# Redesigning a nanobody against a DUF4375 domain-containing protein

The target is a DUF4375 domain-containing protein from Lactobacillales, possibly one domain of a longer chain. The nanobody's site centres on the target's acidic N-terminal strand and a neighbouring, largely hydrophobic patch.

Target sequence: MEELTGYNLPDGDYWVKKVQQDENGTLIVLESKKFLVTILFGGFVYALLCSDESGLQKRNHQWLDKFAGVSLIDEAFFKLSNSEFIDFIKDQTFGFYEDFDFKHFVAWTEDNIIEVIAHYEPEIEIQEKKLK

Starting nanobody: DVQLQASGGGSVQAGGSLRLSCVASQNILSFKDMGWYRQVPGSQRERVALIAKDLIVRAGSVEGRFTISRDNAKNSIYLQMNNLKPEDSAVYYCRAETDNTYWGQGTQVTVSS

Predicted starting complex, target first:
């Protein structure tokens, strides 16, 4: 049984508005017509991967098949507890973080896929956009 | 035409456990998914956990505490809720997706601190 953790983002067609890494951490901002979603990893992250969807075609097709019970683009933001990317990062760090519970966070949009490896939950803020 | 009967709600203190059950009136093997949603007054229903084919999806807020399971012979799904918190207090609904969406009656879960 495959497992995926979702974050119940409001329905919408999201795109990546911003990806920024600075002294405040790693920030991903997703936007739809009605919502702005801010995802902040305030601590250390072990990897940040920003890809155009065409850059990871083989992996992306494998995931669309592996997780066929749900629509990844409709999930928009989700977490995996096991993945090849987690394994790769653990291997690259010579076991320094062997005991850490690494998680693979994925923001999946039509054009871009943003991925973060961390051992803690990001802060997620959802704002409904008000029009005047 | 699918009827869903949810049960197992109640009142418990924080840290306690409850097990919800949902029985479908038809064979669940053909359903696209089944799962549990919850709602507090003034908010939309939110997905807690579901089973779709061989995939389990769960909310991050219940990770490690809630377990969804399926018994095809009994046309049932279950939600084992451990280490309950006051924020888990809500009306819990069973949902089934076929060609149509079906909802069960809600069952109240109340967790007191």
């Amino acid at each position: 049984m495959e497992e995926l953790t979702g974050y119940n983002l409001p329905d919408g067609d999201y795109w990546v508005k911003k990806v920024q890494q600075d002294e405040n951490g790693t920030l991903i901002v997703l936007e739809s017509k009605k919502f702005l979603v801010t995802i902040l990893f305030g601590g250390f992250v072990y990897a940040l991967l920003c890809s155009d969807e065409s850059g990871l075609q083989k992996r992306n097709h494998q995931w669309l098949d592996k997780f066929a019970g749900v629509s990844l683009i409709d999930e928009a933001f989700f977490k995996l507890s096991n993945s090849e990317f987690i394994d790769f990062i653990k291997d690259q760090t010579f076991g320094f973080y062997e005991d850490f519970d690494f998680k693979h966070f994925v923001a999946w949009t039509e054009d871009n896929i943003i991925e973060v490896i961390a051992h803690y939950e990001p802060e997620i803020e959802i704002q409904e956009k008000k029009l005047k | 035409d699918v009827q869903l009967q949810a049960s197992g709600g109640g009142s418990v203190q924080a840290g306690g456990s409850l097990r919800l059950s949902c029985v479908a009136s038809q064979n669940i093997l053909s359903f696209k998914d089944m799962g549990w949603y919850r709602q507090v007054p003034g908010s939309q229903r939110e997905r807690v956990a579901l089973i779709a084919k061989d995939l389990i999806v769960r909310a991050g807020s219940v990770e490690g505490r809630f377990t969804i399971s399926r018994d095809n012979a009994k046309n049932s799904i279950y939600l084992q809720m451990n280490n309950l918190k006051p924020e888990d207090s809500a009306v819990y609904y069973c949902r089934a997706e076929t060609d149509n969406t079906y909802w069960g009656q809600g069952t109240q879960v109340t967790v007191s601190s």

Residues are numbered sequentially along each chain, not by an antibody scheme. All structures and outcomes here are computed predictions, and none has been checked by experiment.

In the starting model, the binder's CDR2 pairs with the target strand through backbone hydrogen bonds: binder D54 to target E2, I56 to E2 and L4, and R58 to L4 and G6. Framework G60 continues the pairing with target G6, while binder A52 and L55 reach the patch around target F67, G69 and V70. The framework also supplies salt bridges, from R47 to target E75 and from E63 to target K79 and K103.

Each candidate is built on the best design so far, called the baseline, and compared with it. All substitutions are in the binder.

## Candidate 1: K53M, D54E, L55H and V57M

With these four CDR2 substitutions, predicted affinity falls sharply. In the baseline, L55 lies against target E2, E3, F67, G69 and V70, and D54 bonds to the strand, while K53 and V57 make only glancing contact. The candidate cannot be placed reliably on the target. A polar histidine may suit the hydrophobic patch poorly, but no single substitution can be blamed.

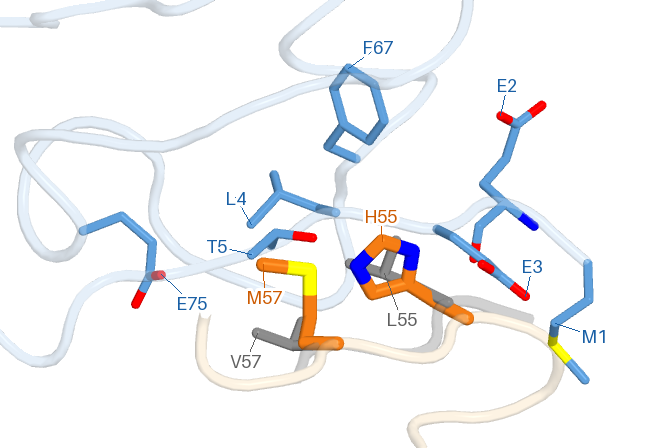
L55H and V57M, overlaid on the baseline pose, with old side chains gray, new ones orange and target residues, including E2, L4 and F67, blue. In every panel, a dashed line is a polar contact in that particular model; the text follows the consensus of the predictions, so the two can differ.

## Candidate 2: I56F

I56F alone causes a large fall in predicted affinity. The isoleucine rests against target M1 while its backbone bonds to E2 and L4; with phenylalanine, no dependable binding mode emerges. The rigid ring may fit badly beside M1 and disturb the strand pairing.

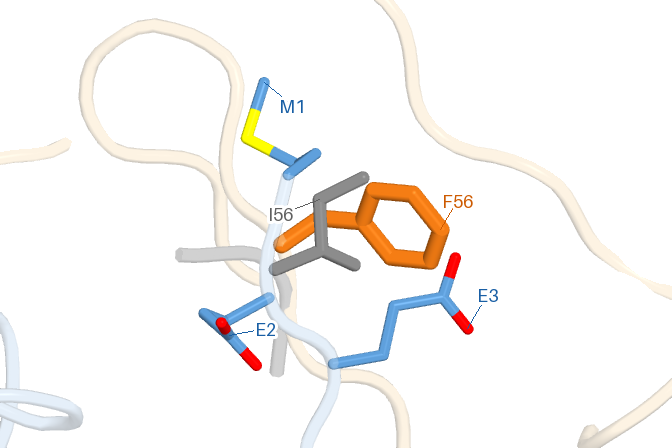
I56F, overlaid on the baseline pose, beside target M1, E2 and E3.

## Candidate 3: L55R, I56S, V57I and R58T

Predicted affinity falls steeply when these four consecutive residues change. The substitutions put a charge at the hydrophobic patch, shrink the side chain against target M1 and remove the arginine that pairs with target E3. The model finds no convincing complex, and any of these changes could contribute.

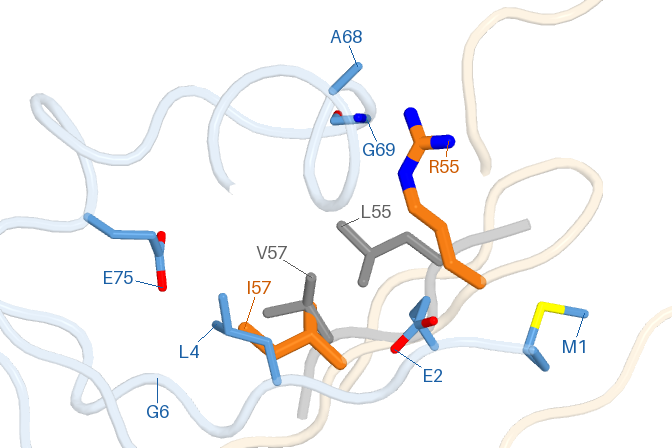
L55R and V57I, overlaid on the baseline pose, near target E2, L4, G69 and E75.

## Candidate 4: D33S

With D33S in CDR1, predicted affinity rises, and this candidate becomes the baseline. Neither aspartate nor serine makes a lasting contact with the target, and elsewhere binder A52 loosens its contact with target G69. The contacts do not explain the gain.

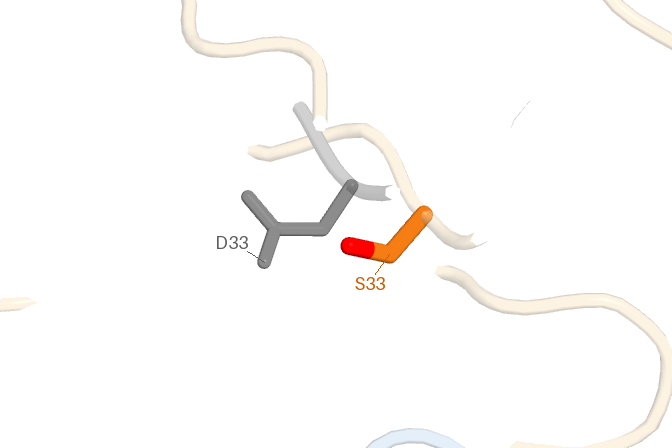
D33S, with no target residue close enough to be drawn.

## Candidate 5: I51P

Introducing I51P makes predicted affinity fall far below the baseline. I51 only grazes target M1, yet the candidate has no well-defined position on the target. Proline restricts the backbone and lacks an amide hydrogen, so it may distort the start of CDR2.

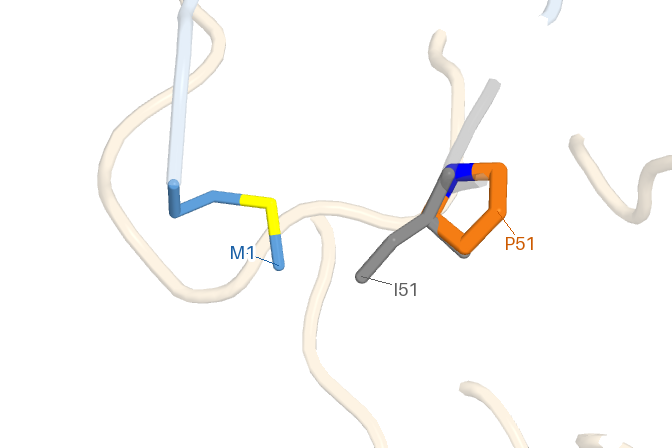
I51P, overlaid on the baseline pose, near target M1.

## Candidate 6: A52M, L55G, I56M and V57Y

This combination brings a large fall in predicted affinity. In the baseline, L55 meets target E2, F67 and V70, I56 meets M1, and V57 sits against L4 and V70. Glycine removes a side chain from this cluster, and tyrosine may crowd it. The candidate's placement is too uncertain to confirm either explanation.

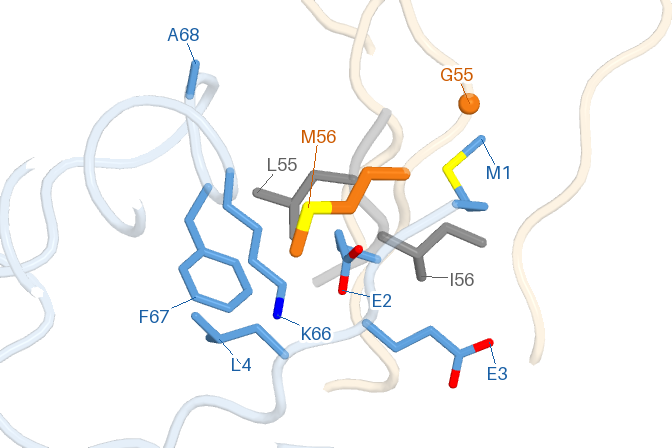
I56M and L55G, overlaid on the baseline pose, near target M1, E2 and F67.

## Candidate 7: R58I

Predicted affinity rises sharply with R58I, which joins D33S in the baseline. Arginine forms a salt bridge with target E3. Isoleucine gives that up, settles against target T5 and keeps the backbone bonds to L4 and G6.

Side chains branched at the β-carbon favor strand geometry, so isoleucine may steady the pairing while covering the threonine's methyl group. A salt bridge at a protein surface can be worth less than it appears, because water also interacts well with both charges.

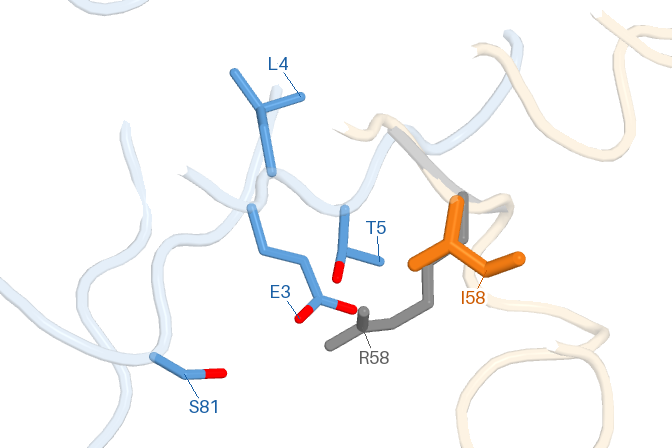
R58I beside target E3, L4, T5 and S81.

## Candidate 8: A52L, K53P, D54N and T101I

Together these substitutions make predicted affinity rise, and all four are carried forward. Where A52 only skims the target, L52 lies against G69 and V70. P53 remains marginal to target M1, N54 keeps the backbone bond to E2, and position 101 in CDR3 still has no stable contact.

Elsewhere, binder I56 and I58 gain contact with target E3, while V57 eases away from target L4 and binder E63 comes near the similarly charged E3. Added hydrophobic contact and one fewer negative charge beside an acidic strand are plausible benefits, but neither is isolated.

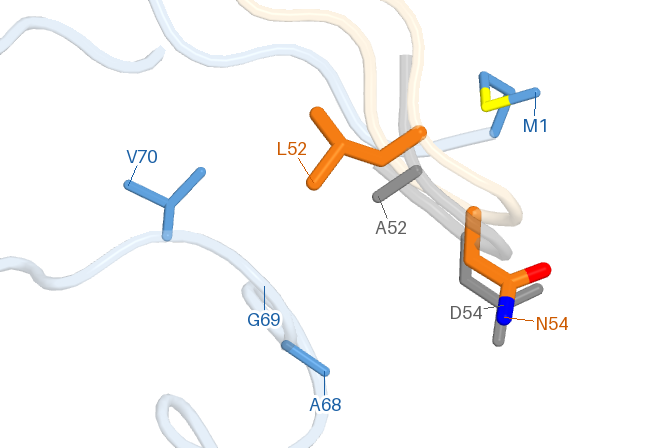
A52L and D54N near target M1, A68, G69 and V70.

## Candidate 9: I58R

On restoring arginine with I58R, predicted affinity falls sharply. The salt bridge to target E3 returns and the backbone bonds persist, but the isoleucine's close fit against E3 and T5 is lost, as is binder E63's contact with T5. Isoleucine thus beats arginine in two backgrounds, suggesting that nonpolar contact matters more here than charge pairing.

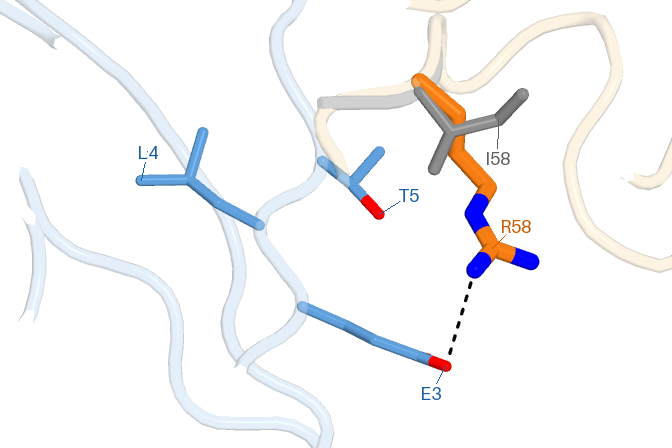
I58R beside target E3, L4 and T5.

## Candidate 10: L55V

L55V leaves predicted affinity about the same, so the baseline keeps leucine. The shorter valine holds target F67 and V70 but gives up E2 and E3, and binder I56 also loses E3. The hydrophobic contacts therefore appear to be the important ones at position 55.

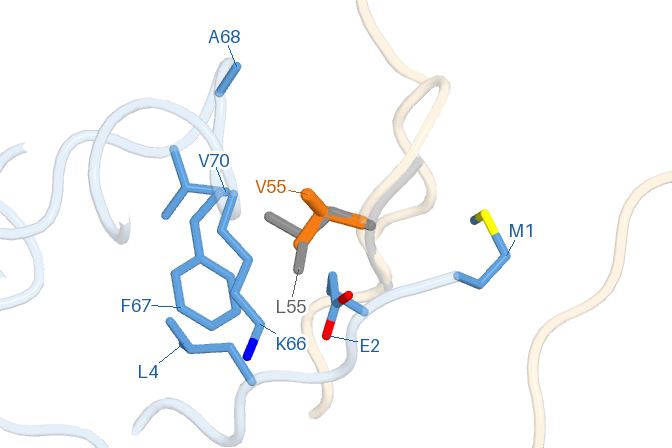
L55V near target E2, F67 and V70.

## Candidate 11: V57L

Predicted affinity holds steady with V57L, and the substitution is not kept. Valine lightly brushes target L4 and V70, whereas leucine presses against both and reaches E75. Extra contact does not guarantee a gain; here it may be offset by leucine's weaker preference for strands.

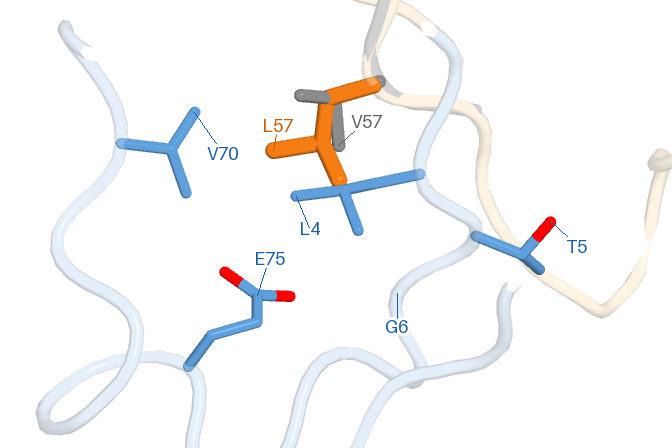
V57L near target L4, V70 and E75.

## Candidate 12: L55F

With L55F, predicted affinity is essentially unchanged, and the baseline stands. The ring retains target E2, F67 and V70 and trades E3 for A68. Binder I51 gains contact with target M1, but N54 loses its backbone bond to E2, so gains and losses may cancel.

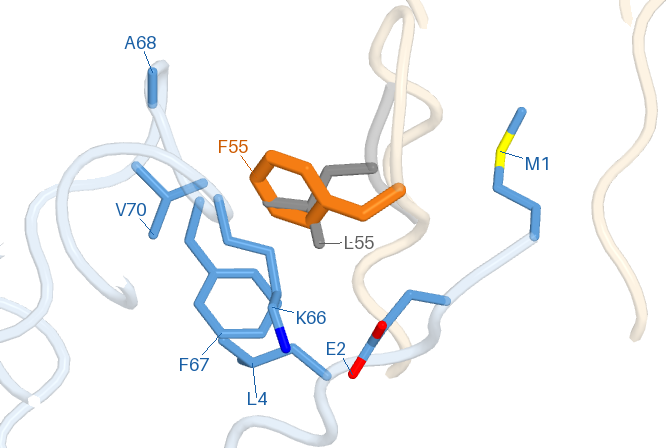
L55F near target E2, F67, A68 and V70.

## Candidate 13: L55G, I56T, V57F and I58T

A steep fall in predicted affinity follows these four substitutions. They remove the leucine from target F67 and V70, make both strand-pairing isoleucines more polar and add bulk near target L4. No reliable complex is predicted. Threonine is also β-branched, so branching at 56 and 58 seems insufficient to offset the other changes.

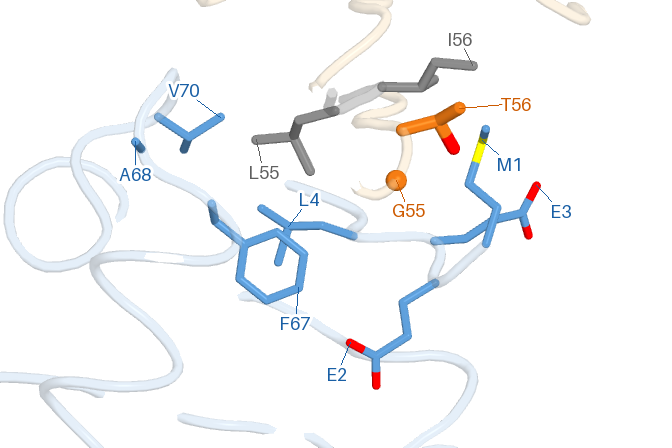
I56T and L55G near target M1, E3, F67 and V70.

## Candidate 14: N54H

N54H makes no appreciable difference to predicted affinity, and asparagine stays. Histidine forms the same backbone bond to target E2 as asparagine and aspartate do. That bond uses no side-chain atoms, which probably explains the tolerance.

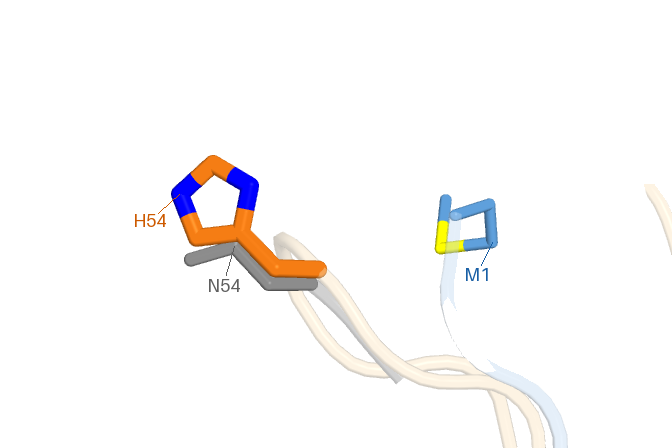
N54H near target M1.

## Candidate 15: P53I, L55W, I58W and A59S

Predicted affinity falls by a wide margin with this set. P53 and A59 have only slight contacts in the baseline, whereas L55 occupies the hydrophobic patch and I58 lies against target E3 and T5. Two tryptophans may be too bulky for these places, but without a credible modelled complex the cause remains open.

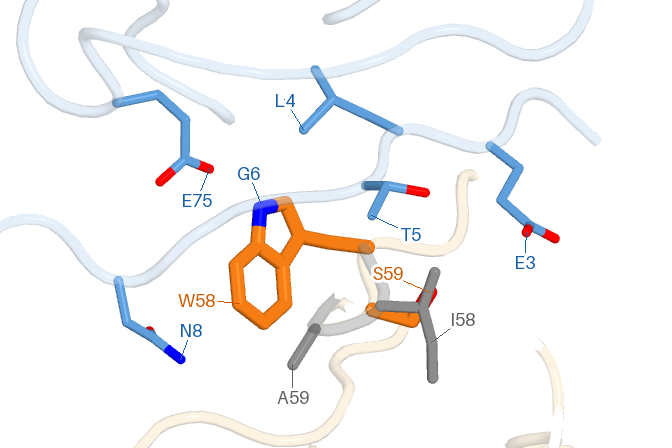
I58W and A59S, overlaid on the baseline pose, near target E3, T5, G6 and N8.

## Candidate 16: V57S

With V57S alone, predicted affinity falls sharply. Valine's contact with target L4 and V70 is light, yet the serine variant finds no settled placement. Since leucine is tolerated, the position seems to need a nonpolar side chain, perhaps to shield the paired strands from water or to support CDR2.

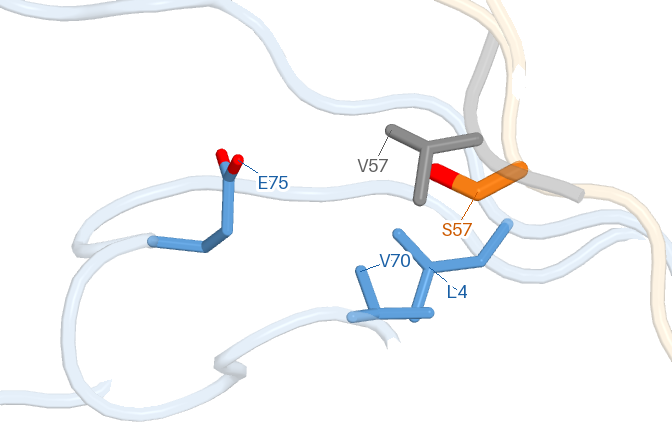
V57S near target L4, V70 and E75.

## Candidate 17: L55I

Predicted affinity stays level with L55I, so leucine remains. Isoleucine loses target E3 but keeps E2, F67 and V70. Like valine and phenylalanine, it preserves the hydrophobic contacts that this position appears to need.

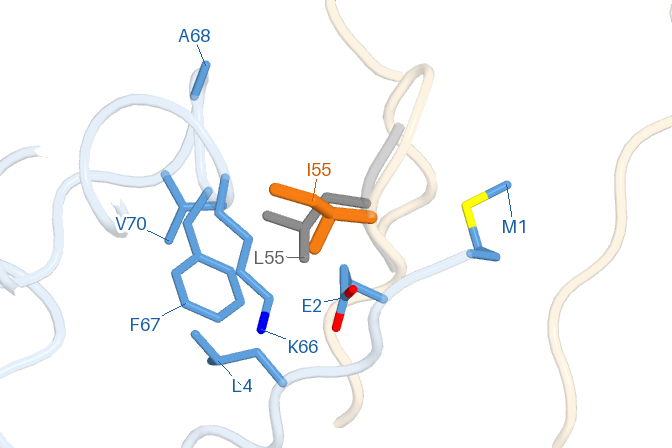
L55I near target E2, F67 and V70.

## The final design and what the target favors

The best design is candidate 8, which carries D33S, A52L, K53P, D54N, R58I and T101I. Its predicted affinity is far above that of the starting nanobody, and its interface is modelled with confidence.

Final sequence: DVQLQASGGGSVQAGGSLRLSCVASQNILSFKSMGWYRQVPGSQRERVALILPNLIVIAGSVEGRFTISRDNAKNSIYLQMNNLKPEDSAVYYCRAETDNIYWGQGTQVTVSS

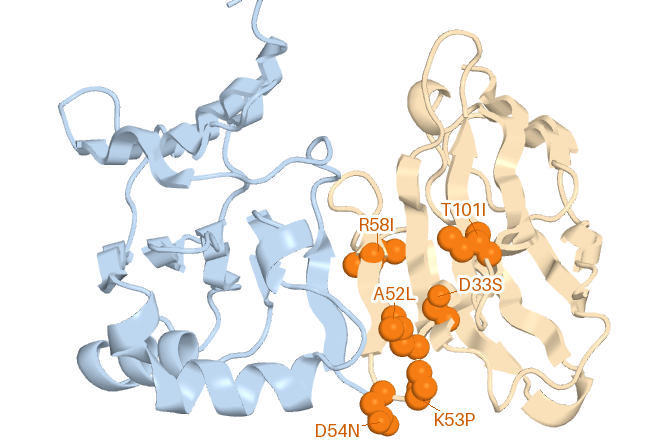
The final complex, with the target pale blue, the binder pale orange and side chains that differ from the start as orange spheres.

The predictions favor a binder that pairs its backbone with target E2, L4 and G6 through positions 54, 56, 58 and 60, and flanks that pairing with hydrophobic side chains. The clearest preference is for isoleucine over arginine at 58, against target T5. Isoleucine also suits 56, beside target M1. Position 57 accepts valine or leucine, and 55 accepts leucine, valine, isoleucine or phenylalanine against target F67 and V70. Position 54 takes asparagine or histidine about equally well.

Leucine at 52 adds contact with target G69 and V70, though its own contribution is unknown, and serine at 33 helps for no visible reason. Binder R47 and E63 keep their salt bridges to target E75, K79 and K103, but their importance is untested.

The predictions argue against proline at 51, phenylalanine at 56, serine at 57 and arginine at 58. They also discourage replacing several residues within 55 to 58 at once, since every such candidate shows a large fall in predicted affinity.